# Antibody substitutions against a bacterial SnoaL-like domain-containing protein

Target (residues carry no prefix): MTKQEMDATAEAYFTAVCAGDAEQLRALFADDVRWRIPKGAIEPYGGVHQGAEKIVGMMLGAVGESFVAGSQRFHVRTTLIGDDVVCKETEMTATAPDGRAYRNDYTFFFAFRGGSISEIREHVDTRYAAEFFG

Starting Fv (heavy chain H: and light chain L:, each numbered sequentially): VH: QVQLQQSGAELMKPGASVKISCKATGYNFTYSFMEWVKQRPGHGLEWIGEIFPGAGDTNYNEKFKGKATFTADTSSNTAYMQLSSLTSEDSAVYYCARVKLLIFALIWYWGQGTSVTVSS VL: DIKMTQSPSSMYASLGERVTITCKASQDIGKGLSWFQQKPGKSPKTLIYRASKLLDGVPSRFSGSGSGQDYSLTISSLEYEDMGIYYCLQDSLDSSTFGSGTKLEIK

A model of the two together, with the target as the first chain:
């Protein structure tokens, strides 16, 4: 993949998540994609998950339960593009169902294989998130 | 609000099969895990396994592989568990439960239970 | 697989008494622990998630604490309606393990 194609695929990830579009999100992933969440997250949620259909459902389920539909935005601060990885430093904003504003730092590393995302490494302020969701 | 309505009590003979339904309302059925739990008198709660209805992925407790089979019908928002080759050990109340996945929490919402009695 | 050791298996307590039920995990579970109450003849009801978070509608006399491998549920002042069986659960998307339960009876 070219660096332009990798960057466009990483941006398409944010578009698909924000739209809640399972088919668009699934199309970006290798079948055996991995999703790595910080070890500071709780054990049932944190760690490494594998499998495109499972990960799509987990991502969109968690977002759908946590935020008002259509309220989620990723504001990219920094993009770094390597040979087979893209890093996106972002602030994510959303509205919770009770009307509170969620604003947190999310940094993503997207690894690529064969034209698809093969791994998502997600870094997030887990303390802020834990306090916000109670 | 989340509601899980399970099918009614079953009286079964040894060697038969039974299929328990769990109809879900009040949340996106295809984006949440559905858990299945067994409760025998004096034996507490025992996790059977789970299904992810959106993808059909299943994960079984090793103890129940070959005994329990999960399916889901996304058009009717209904999960199913089939128990095969019934014995008296399968006499129990069976629960479905929906897991609400928050970013840092899992919250369980329970069905009312289905009693299965296997008599000789 | 994770083993959950819940104690005591049963107990008797008086109205107004402080009650504590414990669960120990065989490894660090990172506060991935829930507490359920099952009243006689009823399905389980979630009390607490993420070790210490009280579900909406659960009386404030219930509290949870712990981290790592050691967790507890406390009822600050026992009421008659608190009689039942209490379970802990190590909750995971890939596997889950219940404690053996604690039957709480009022003397």
């Amino acid at each position: 993949m070219t660096k332009q194609e990798m960057d466009a695929t990483a941006e398409a990830y944010f578009t698909a998540v924000c739209a809640g579009d399972a088919e668009q999100l699934r199309a970006l992933f290798a079948d055996d994609v991995r999703w790595r969440i910080p070890k500071g997250a709780i054990e049932p949620y944190g760690g490494v998950h594998q499998g495109a259909e499972k990960i799509v459902g987990m991502m969109l389920g968690a977002v759908g339960e946590s935020f008002v539909a259509g309220s989620q935005r990723f504001h990219v601060r920094t993009t770094l593009i390597g040979d087979d990885v893209v890093c996106k430093e972002t602030e994510m904003t959303a509205t919770a169902p009770d009307g509170r504003a969620y604003r947190n730092d999310y940094t993503f590393f997207f690894a690529f294989r064969g034209g698809s995302i093969s791994e998502i490494r997600e870094h997030v302020d887990t303390r802020y998130a834990a306090e916000f969701f109670g | 609000q989340v509601q899980l309505q399970q099918s009614g009590a079953e009286l079964m003979k040894p060697g038969a099969s039974v299929k328990i339904s769990c109809k879900a309302t009040g949340y996106n059925f295809t984006y949440s895990f559905m858990e299945w739990v067994k409760q025998r008198p004096g034996h507490g709660l025992e996790w059977i396994g789970e299904i992810f209805p959106g993808a059909g992925d299943t994960n079984y407790n090793e103890k129940f592989k070959g005994k329990a089979t999960f399916t889901a019908d996304t058009s009717s928002n209904t999960a199913y568990m089939q128990l095969s080759s019934l014995t008296s050990e399968d006499s129990a109340v069976y629960y479905c439960a929906r897991v609400k996945l928050l970013i840092f929490a899992l919250i369980w919402y329970w069905g009312q239970g289905t009693s299965v009695t296997v008599s000789s | 697989d994770i083993k959950m050791t819940q104690s005591p298996s049963s107990m008797y307590a008086s109205l107004g008494e402080r009650v504590t039920i414990t669960c120990k995990a065989s490894q660090d579970i990172g506060k991935g622990l829930s507490w359920f109450q099952q009243k006689p003849g009823k399905s389980p009801k979630t009390l607490i998630y993420r070790a210490s978070k009280l579900l909406d509608g659960v009386p404030s006399r219930f509290s949870g604490s712990g981290s790592g491998q050691d967790y507890s549920l406390t009822i600050s002042s026992l009421e008659y309606e608190d009689m039942g069986i209490y379970y802990c659960l190590q909750d995971s998307l890939d596997s889950s393990t219940f404690g053996s339960g604690t039957k709480l009876e009022i003397k």

All structures and binding effects described here were computed, and none was measured.

## Candidate 1

L:p.Tyr49Leu replaced a framework tyrosine that had no consistent contact with the target. The candidate was predicted to bind worse than the parent sequence, at this point the starting design. It yielded no reliable model of the complex. Contacts did not explain the loss, though the ring may have supported neighbouring loops.

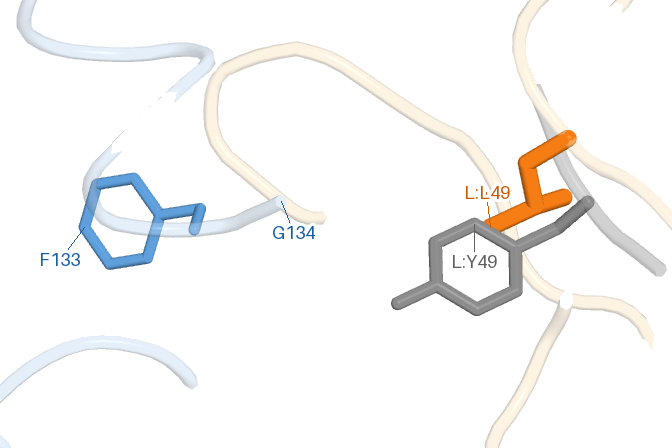
L:p.Tyr49Leu is shown with target Phe133 and Gly134, with the old side chain gray, the new one orange and target residues blue. Here and below, any dashes link polar atoms that lie close in one sampled model; the text goes by what most predictions agree on, which may be fewer bonds.

## Candidate 2

H:p.Arg98Glu reversed the charge of a CDR-H3 residue that formed a salt bridge with target Glu65. This was predicted to diminish binding. The binding mode became uncertain, plausibly because an attraction had given way to repulsion between carboxylates.

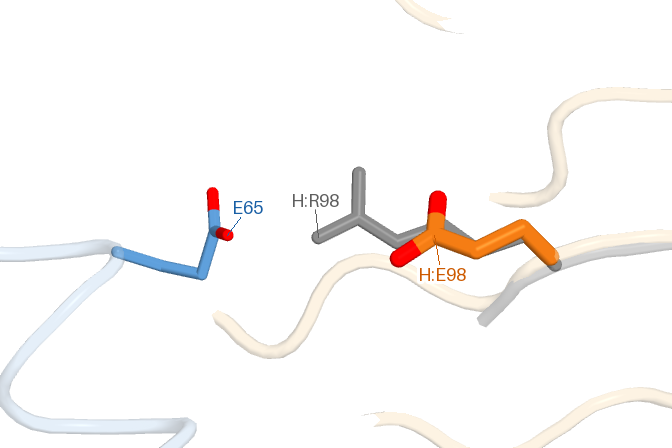
H:p.Arg98Glu is overlaid on the parent's pose with target Glu65.

## Candidate 3

L:p.Tyr49Val put a short, branched side chain in place of the same framework tyrosine, which lacked a stable target contact. Again the antibody was predicted to bind worse. It could not be placed reliably, and as with leucine, any explanation was probably indirect.

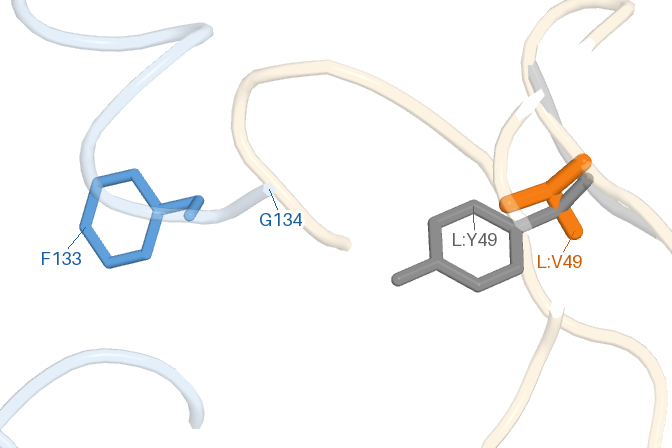
L:p.Tyr49Val is overlaid on the parent's pose with target Phe133 and Gly134.

## Candidate 4

This candidate combined H:p.Tyr31Phe, L:p.Tyr49Met and L:p.Leu93Phe. In CDR-H1, H:Tyr31 had rested against target Ala22, Leu60 and Gly61, while L:Leu93 in CDR-L3 met Met58 and L:Tyr49 had no lasting partner.

Together the substitutions were predicted to diminish binding. No dependable structure emerged, and the lost hydroxyl, the lost framework ring and the added bulk could not be judged separately.

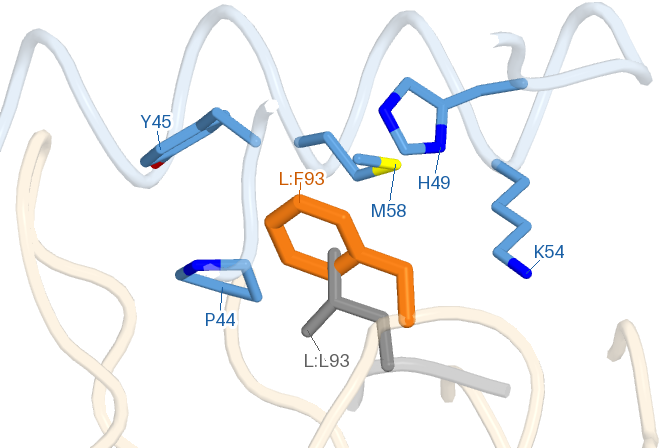
L:p.Leu93Phe is shown with target Pro44, Tyr45, His49, Lys54 and Met58.

## Candidate 5

H:p.Ile103Val and H:p.Leu106His altered CDR-H3, where the isoleucine lay against target Phe67 and Phe133 and the leucine against Pro44. L:p.Gly30Pro changed a CDR-L1 glycine that grazed Glu43.

The combination was predicted to bind worse. Its orientation was unresolved. Smaller or more polar side chains may have weakened hydrophobic packing, or proline may have strained its loop.

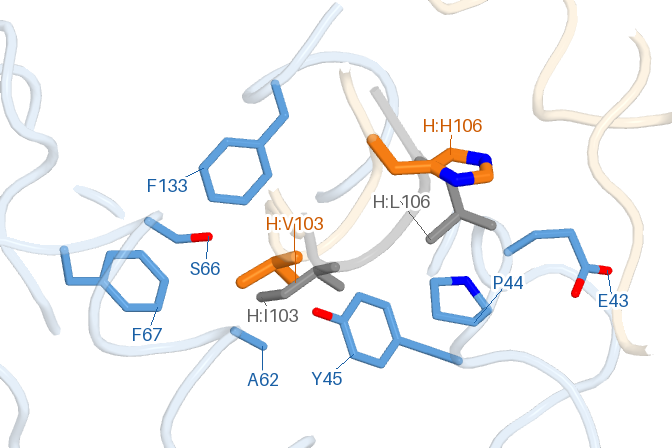
H:p.Ile103Val and H:p.Leu106His are shown with target Pro44, Phe67 and Phe133.

## Candidate 6

L:p.Asp94Ser removed a negative charge from a CDR-L3 position with no persistent target contact. It was predicted to boost binding greatly, and the candidate became the parent sequence.

The serine found no partner either, but contacts shifted elsewhere. In CDR-H2, H:Phe52 gained target Met58, and both H:Ala55 and H:Asp57 gained Lys54. H:Phe33 left Lys54, and L:Lys53 lost its hydrogen bond to the Gly134 backbone. The benefit seemed to come from this resettling, although the contacts did not show why the substitution prompted it.

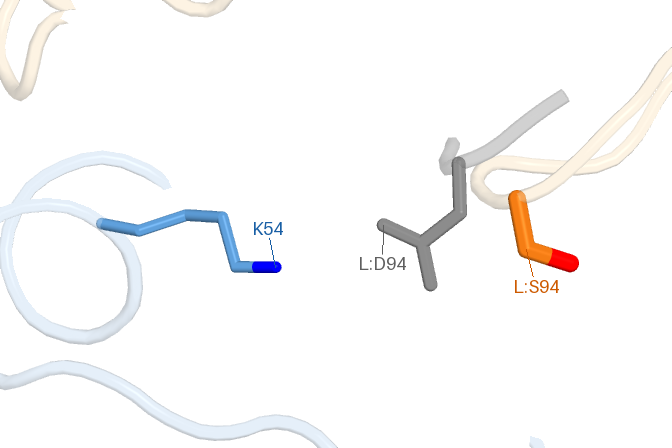
L:p.Asp94Ser is shown with target Lys54.

## Candidate 7

Here H:p.Phe52Ile, H:p.Asp57Arg and H:p.Phe104Leu came together. H:Phe52 had covered target Lys54, Gly57 and Met58, H:Asp57 had a salt bridge to Lys54, and H:Phe104 in CDR-H3 touched Ile42 and Ala129. The set was predicted to diminish binding.

H:Ile52 met only Glu53, and H:Arg57 merely brushed target Asp31, Gln50 and Gly51. H:Leu104 contacted Ile42 and Phe133 and made a backbone-to-backbone hydrogen bond with Glu43. H:Tyr31 slid from Gly57, Leu60 and Gly61 to Ala22 and Glu23, hydrogen bonding with the latter. Losing the ring and the salt bridge probably outweighed these new contacts.

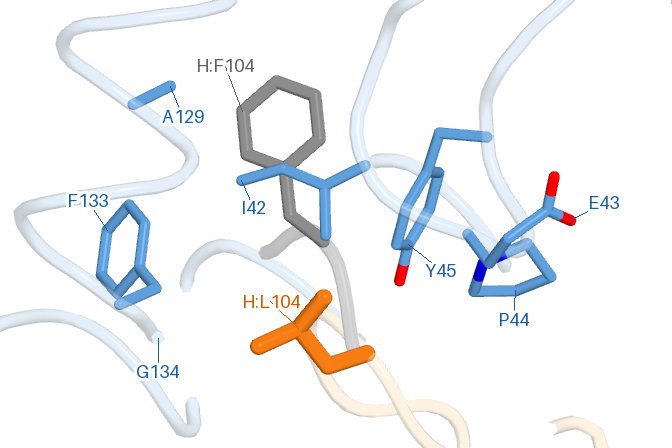
H:p.Phe104Leu is shown with target Ile42, Glu43, Ala129 and Phe133.

## Candidate 8

H:p.Phe52Tyr added a hydroxyl to the ring lying over target Lys54, Gly57 and Met58. With this change alone, the antibody was predicted to bind much worse. No trustworthy complex was obtained. Glycine leaves a flat spot on a helix that suits a nonpolar ring, and the snug fit may have left no room or partner for a hydroxyl.

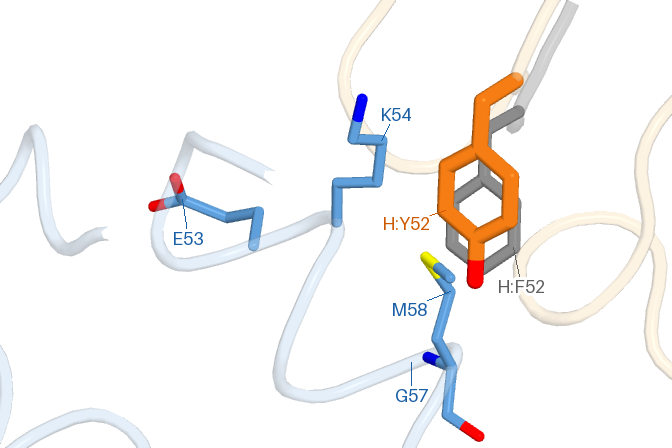
H:p.Phe52Tyr is shown with target Glu53, Lys54, Gly57 and Met58.

## Candidate 9

H:p.Phe33Tyr and H:p.Phe52Asp were joined by L:p.Ser92Ala. Both phenylalanines had touched target Met58, with H:Phe52 also covering Lys54 and Gly57, whereas the CDR-L3 serine only skimmed Glu43.

A large drop in binding was predicted. The antibody had no well-defined placement. Polar groups beside Met58 were a plausible cause, though no substitution was isolated.

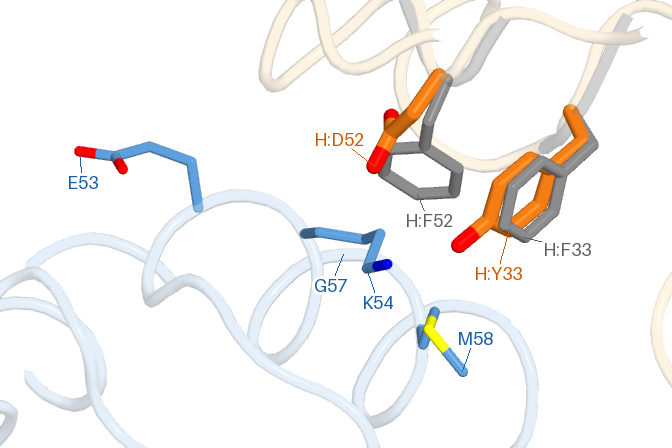
H:p.Phe52Asp and H:p.Phe33Tyr are overlaid on the parent's pose with target Lys54, Gly57 and Met58.

## Candidate 10

The substitutions were H:p.Asp57Leu, L:p.Ile29Gln and L:p.Leu93Val. The aspartate had paired with target Lys54, the CDR-L1 isoleucine lightly touched Glu43, and L:Leu93 by now sat against Pro44 and Tyr45.

This candidate was predicted to bind far worse. The modelled complex was unreliable. Leucine could not keep the salt bridge, and the light-chain changes may have loosened packing too.

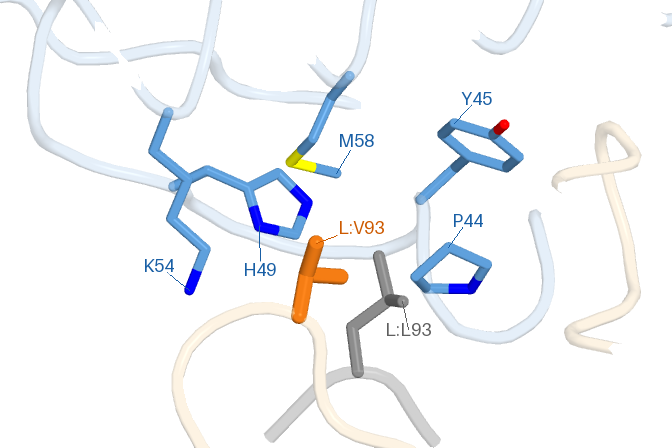
L:p.Leu93Val is shown with target Pro44 and Tyr45.

## Candidate 11

H:p.Gly54Ala added a methyl group to a CDR-H2 glycine in marginal contact with target Glu53. It was predicted to diminish binding sharply. No clear binding mode remained. Glycine permits backbone angles that other residues resist, so alanine may have distorted the loop carrying H:Phe52 and H:Asp57.

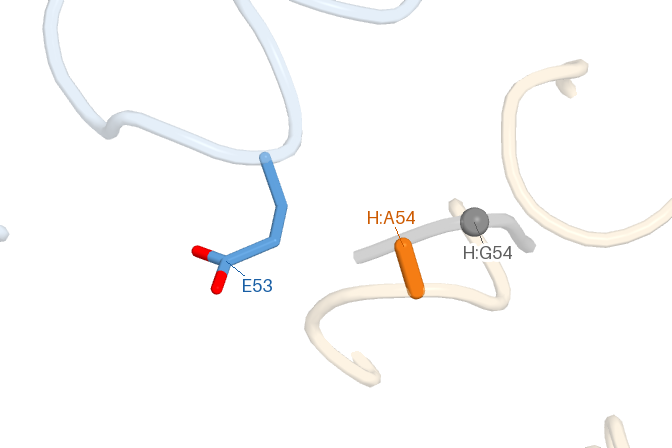
H:p.Gly54Ala is shown with target Glu53.

## Candidate 12

H:p.Ile103Val returned, this time with L:p.Gly30Phe and L:p.Leu93Glu. H:Ile103 had contacted target Ala62, Ser66, Phe67 and Phe133, with a backbone hydrogen bond to Ser66. L:Gly30 grazed Glu43, and L:Leu93 leaned on Pro44 and Tyr45. The antibody was predicted to bind worse.

H:Val103 kept everything except Ala62. L:Phe30 scarcely reached Ile42, and L:Glu93 retained only a faint contact with the like-charged Glu43. H:Phe33 and H:Leu101 picked up Pro44, but the latter lost Met58. Poorer hydrophobic coverage was a likely explanation.

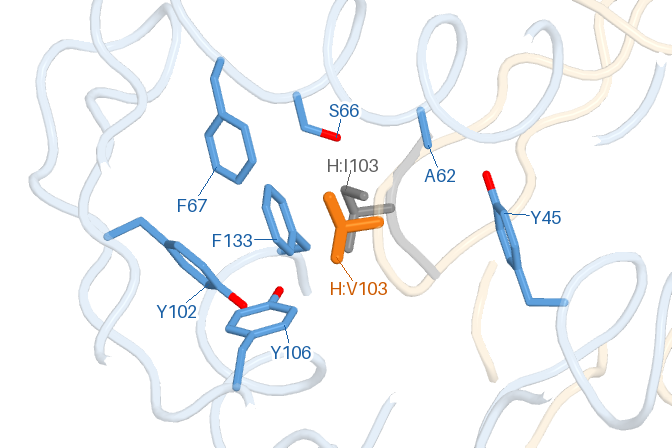
H:p.Ile103Val is shown with target Ala62, Ser66, Phe67 and Phe133.

## Candidate 13

H:p.Asp57Ser alone replaced the aspartate that lay against target Lys54 and formed a salt bridge with it. The substitution was predicted to diminish binding greatly.

Serine hardly reached the lysine, and a renewed contact between H:Phe33 and Lys54 did not compensate. This suggested that the charge pair mattered, consistent with the arginine and leucine candidates.

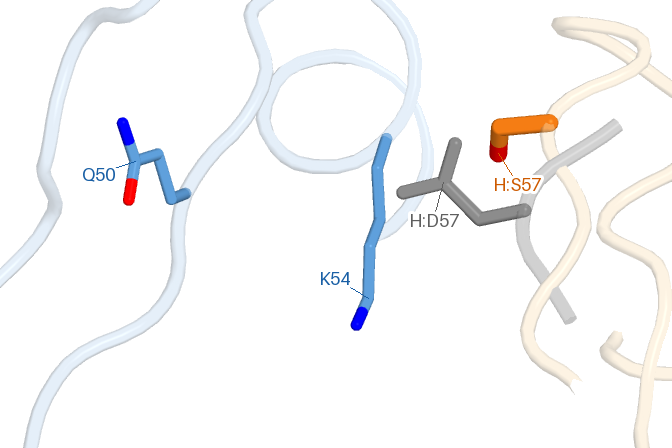
H:p.Asp57Ser is shown with target Gln50 and Lys54.

## Candidate 14

H:p.Phe104Met exchanged the ring touching target Ile42 and Ala129 for a flexible hydrophobic chain. The candidate was predicted to bind better and became the parent sequence.

Methionine kept those contacts and added Ala130 and Phe133, probably because it could bend along the helix. Leucine had also reached Phe133 in candidate 7, but without the alanine contacts, and the accompanying substitutions obscured its effect.

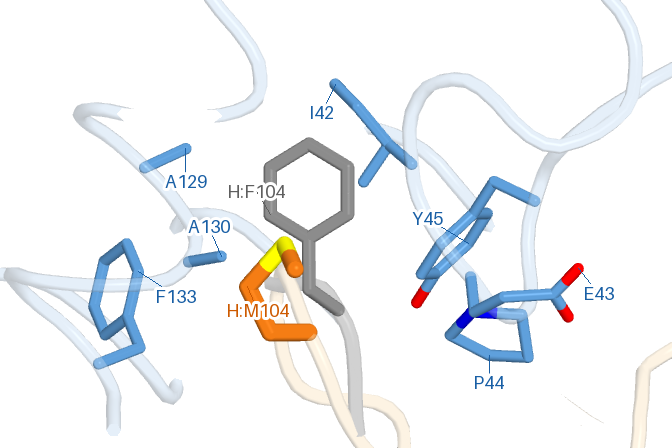
H:p.Phe104Met is shown with target Ile42, Ala129, Ala130 and Phe133.

## Candidate 15

H:p.Asn28Ile in CDR-H1 and L:p.Gly32Thr in CDR-L1 were combined with L:p.Ser94Asp, which restored the original aspartate. None of the outgoing residues had a regular target contact. The combination was predicted to boost binding, and all three were carried into the new parent sequence.

L:Thr32 now rested against target Glu43, while H:Ile28 and L:Asp94 found no steady partners. The threonine may have filled a gap, but its contribution was not isolated. Serine at L:94 was evidently dispensable in this background.

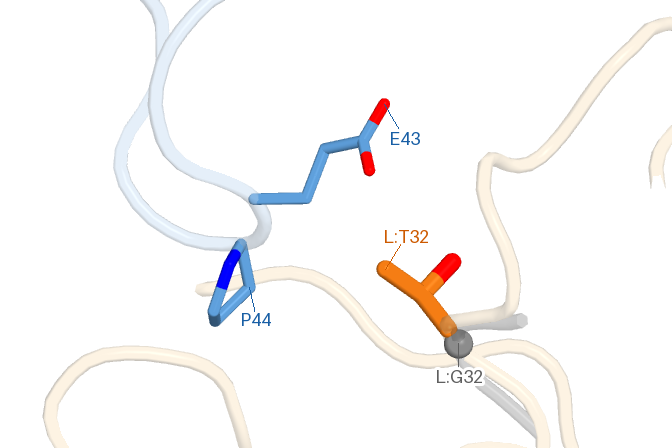
L:p.Gly32Thr is shown with target Glu43 and Pro44.

## Candidate 16

H:p.Leu101Val, L:p.Thr32Asn and L:p.Leu93Tyr each altered a contact residue. H:Leu101 in CDR-H3 had touched target Met58 and Ala62, L:Thr32 met Glu43, and L:Leu93 met Pro44 and Tyr45.

The result was predicted to bind much worse. Its position on the target was uncertain. Valine may have been too short, asparagine too polar or tyrosine too bulky.

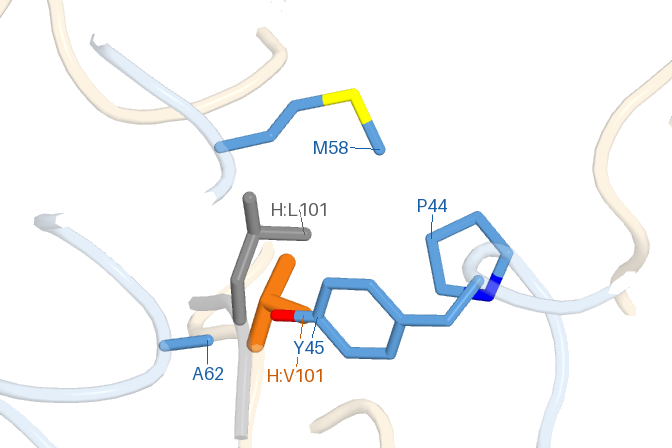
H:p.Leu101Val is shown with target Pro44, Tyr45, Met58 and Ala62.

## Candidate 17

H:p.Phe33Leu replaced the CDR-H1 ring lying against target Met58. Binding was predicted to diminish steeply. Leucine held no lasting target contact, suggesting that hydrophobicity was insufficient without the reach and flat face of phenylalanine.

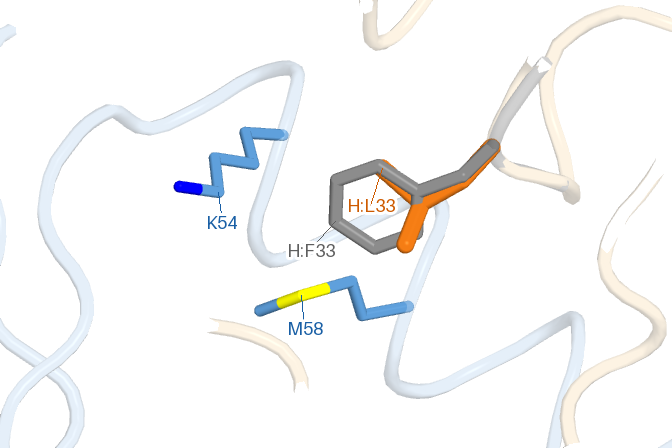
H:p.Phe33Leu is shown with target Lys54 and Met58.

## The best design and what the predictions favored

Candidate 15 was the best overall: VH: QVQLQQSGAELMKPGASVKISCKATGYIFTYSFMEWVKQRPGHGLEWIGEIFPGAGDTNYNEKFKGKATFTADTSSNTAYMQLSSLTSEDSAVYYCARVKLLIMALIWYWGQGTSVTVSS VL: DIKMTQSPSSMYASLGERVTITCKASQDIGKTLSWFQQKPGKSPKTLIYRASKLLDGVPSRFSGSGSGQDYSLTISSLEYEDMGIYYCLQDSLDSSTFGSGTKLEIK

It differed from the start by H:p.Asn28Ile, H:p.Phe104Met and L:p.Gly32Thr. It was predicted to bind far better than the starting design, and its interface was modelled with confidence.

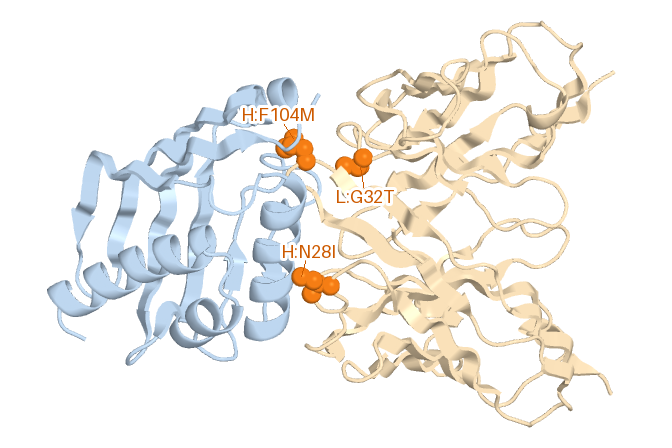
The final complex is shown with the target pale blue, the binder pale orange and side chains that differ from the start as orange spheres.

The predictions favored nonpolar cover for the target helix around Gly57 and Met58, supplied by phenylalanines at H:33 and H:52 and flanked by H:Tyr31 and H:Leu101. They also favored complementary charges, with H:Asp57 facing Lys54 and H:Arg98 facing Glu65, which the untested H:Lys100 also engaged.

Flexible methionine at H:104 suited Ala129, Ala130 and Phe133. With support only from combined substitutions, the predictions also favored H:Ile103 against Phe67 and Phe133, leucines at H:106 and L:93 against the Pro44 loop, and L:Thr32 beside Glu43.

The changes to avoid, by these predictions, were breaking either tested salt bridge, removing the ring at H:33, adding a hydroxyl at H:52, and replacing H:Gly54 or L:Tyr49, which seemed to matter despite little direct contact with the target.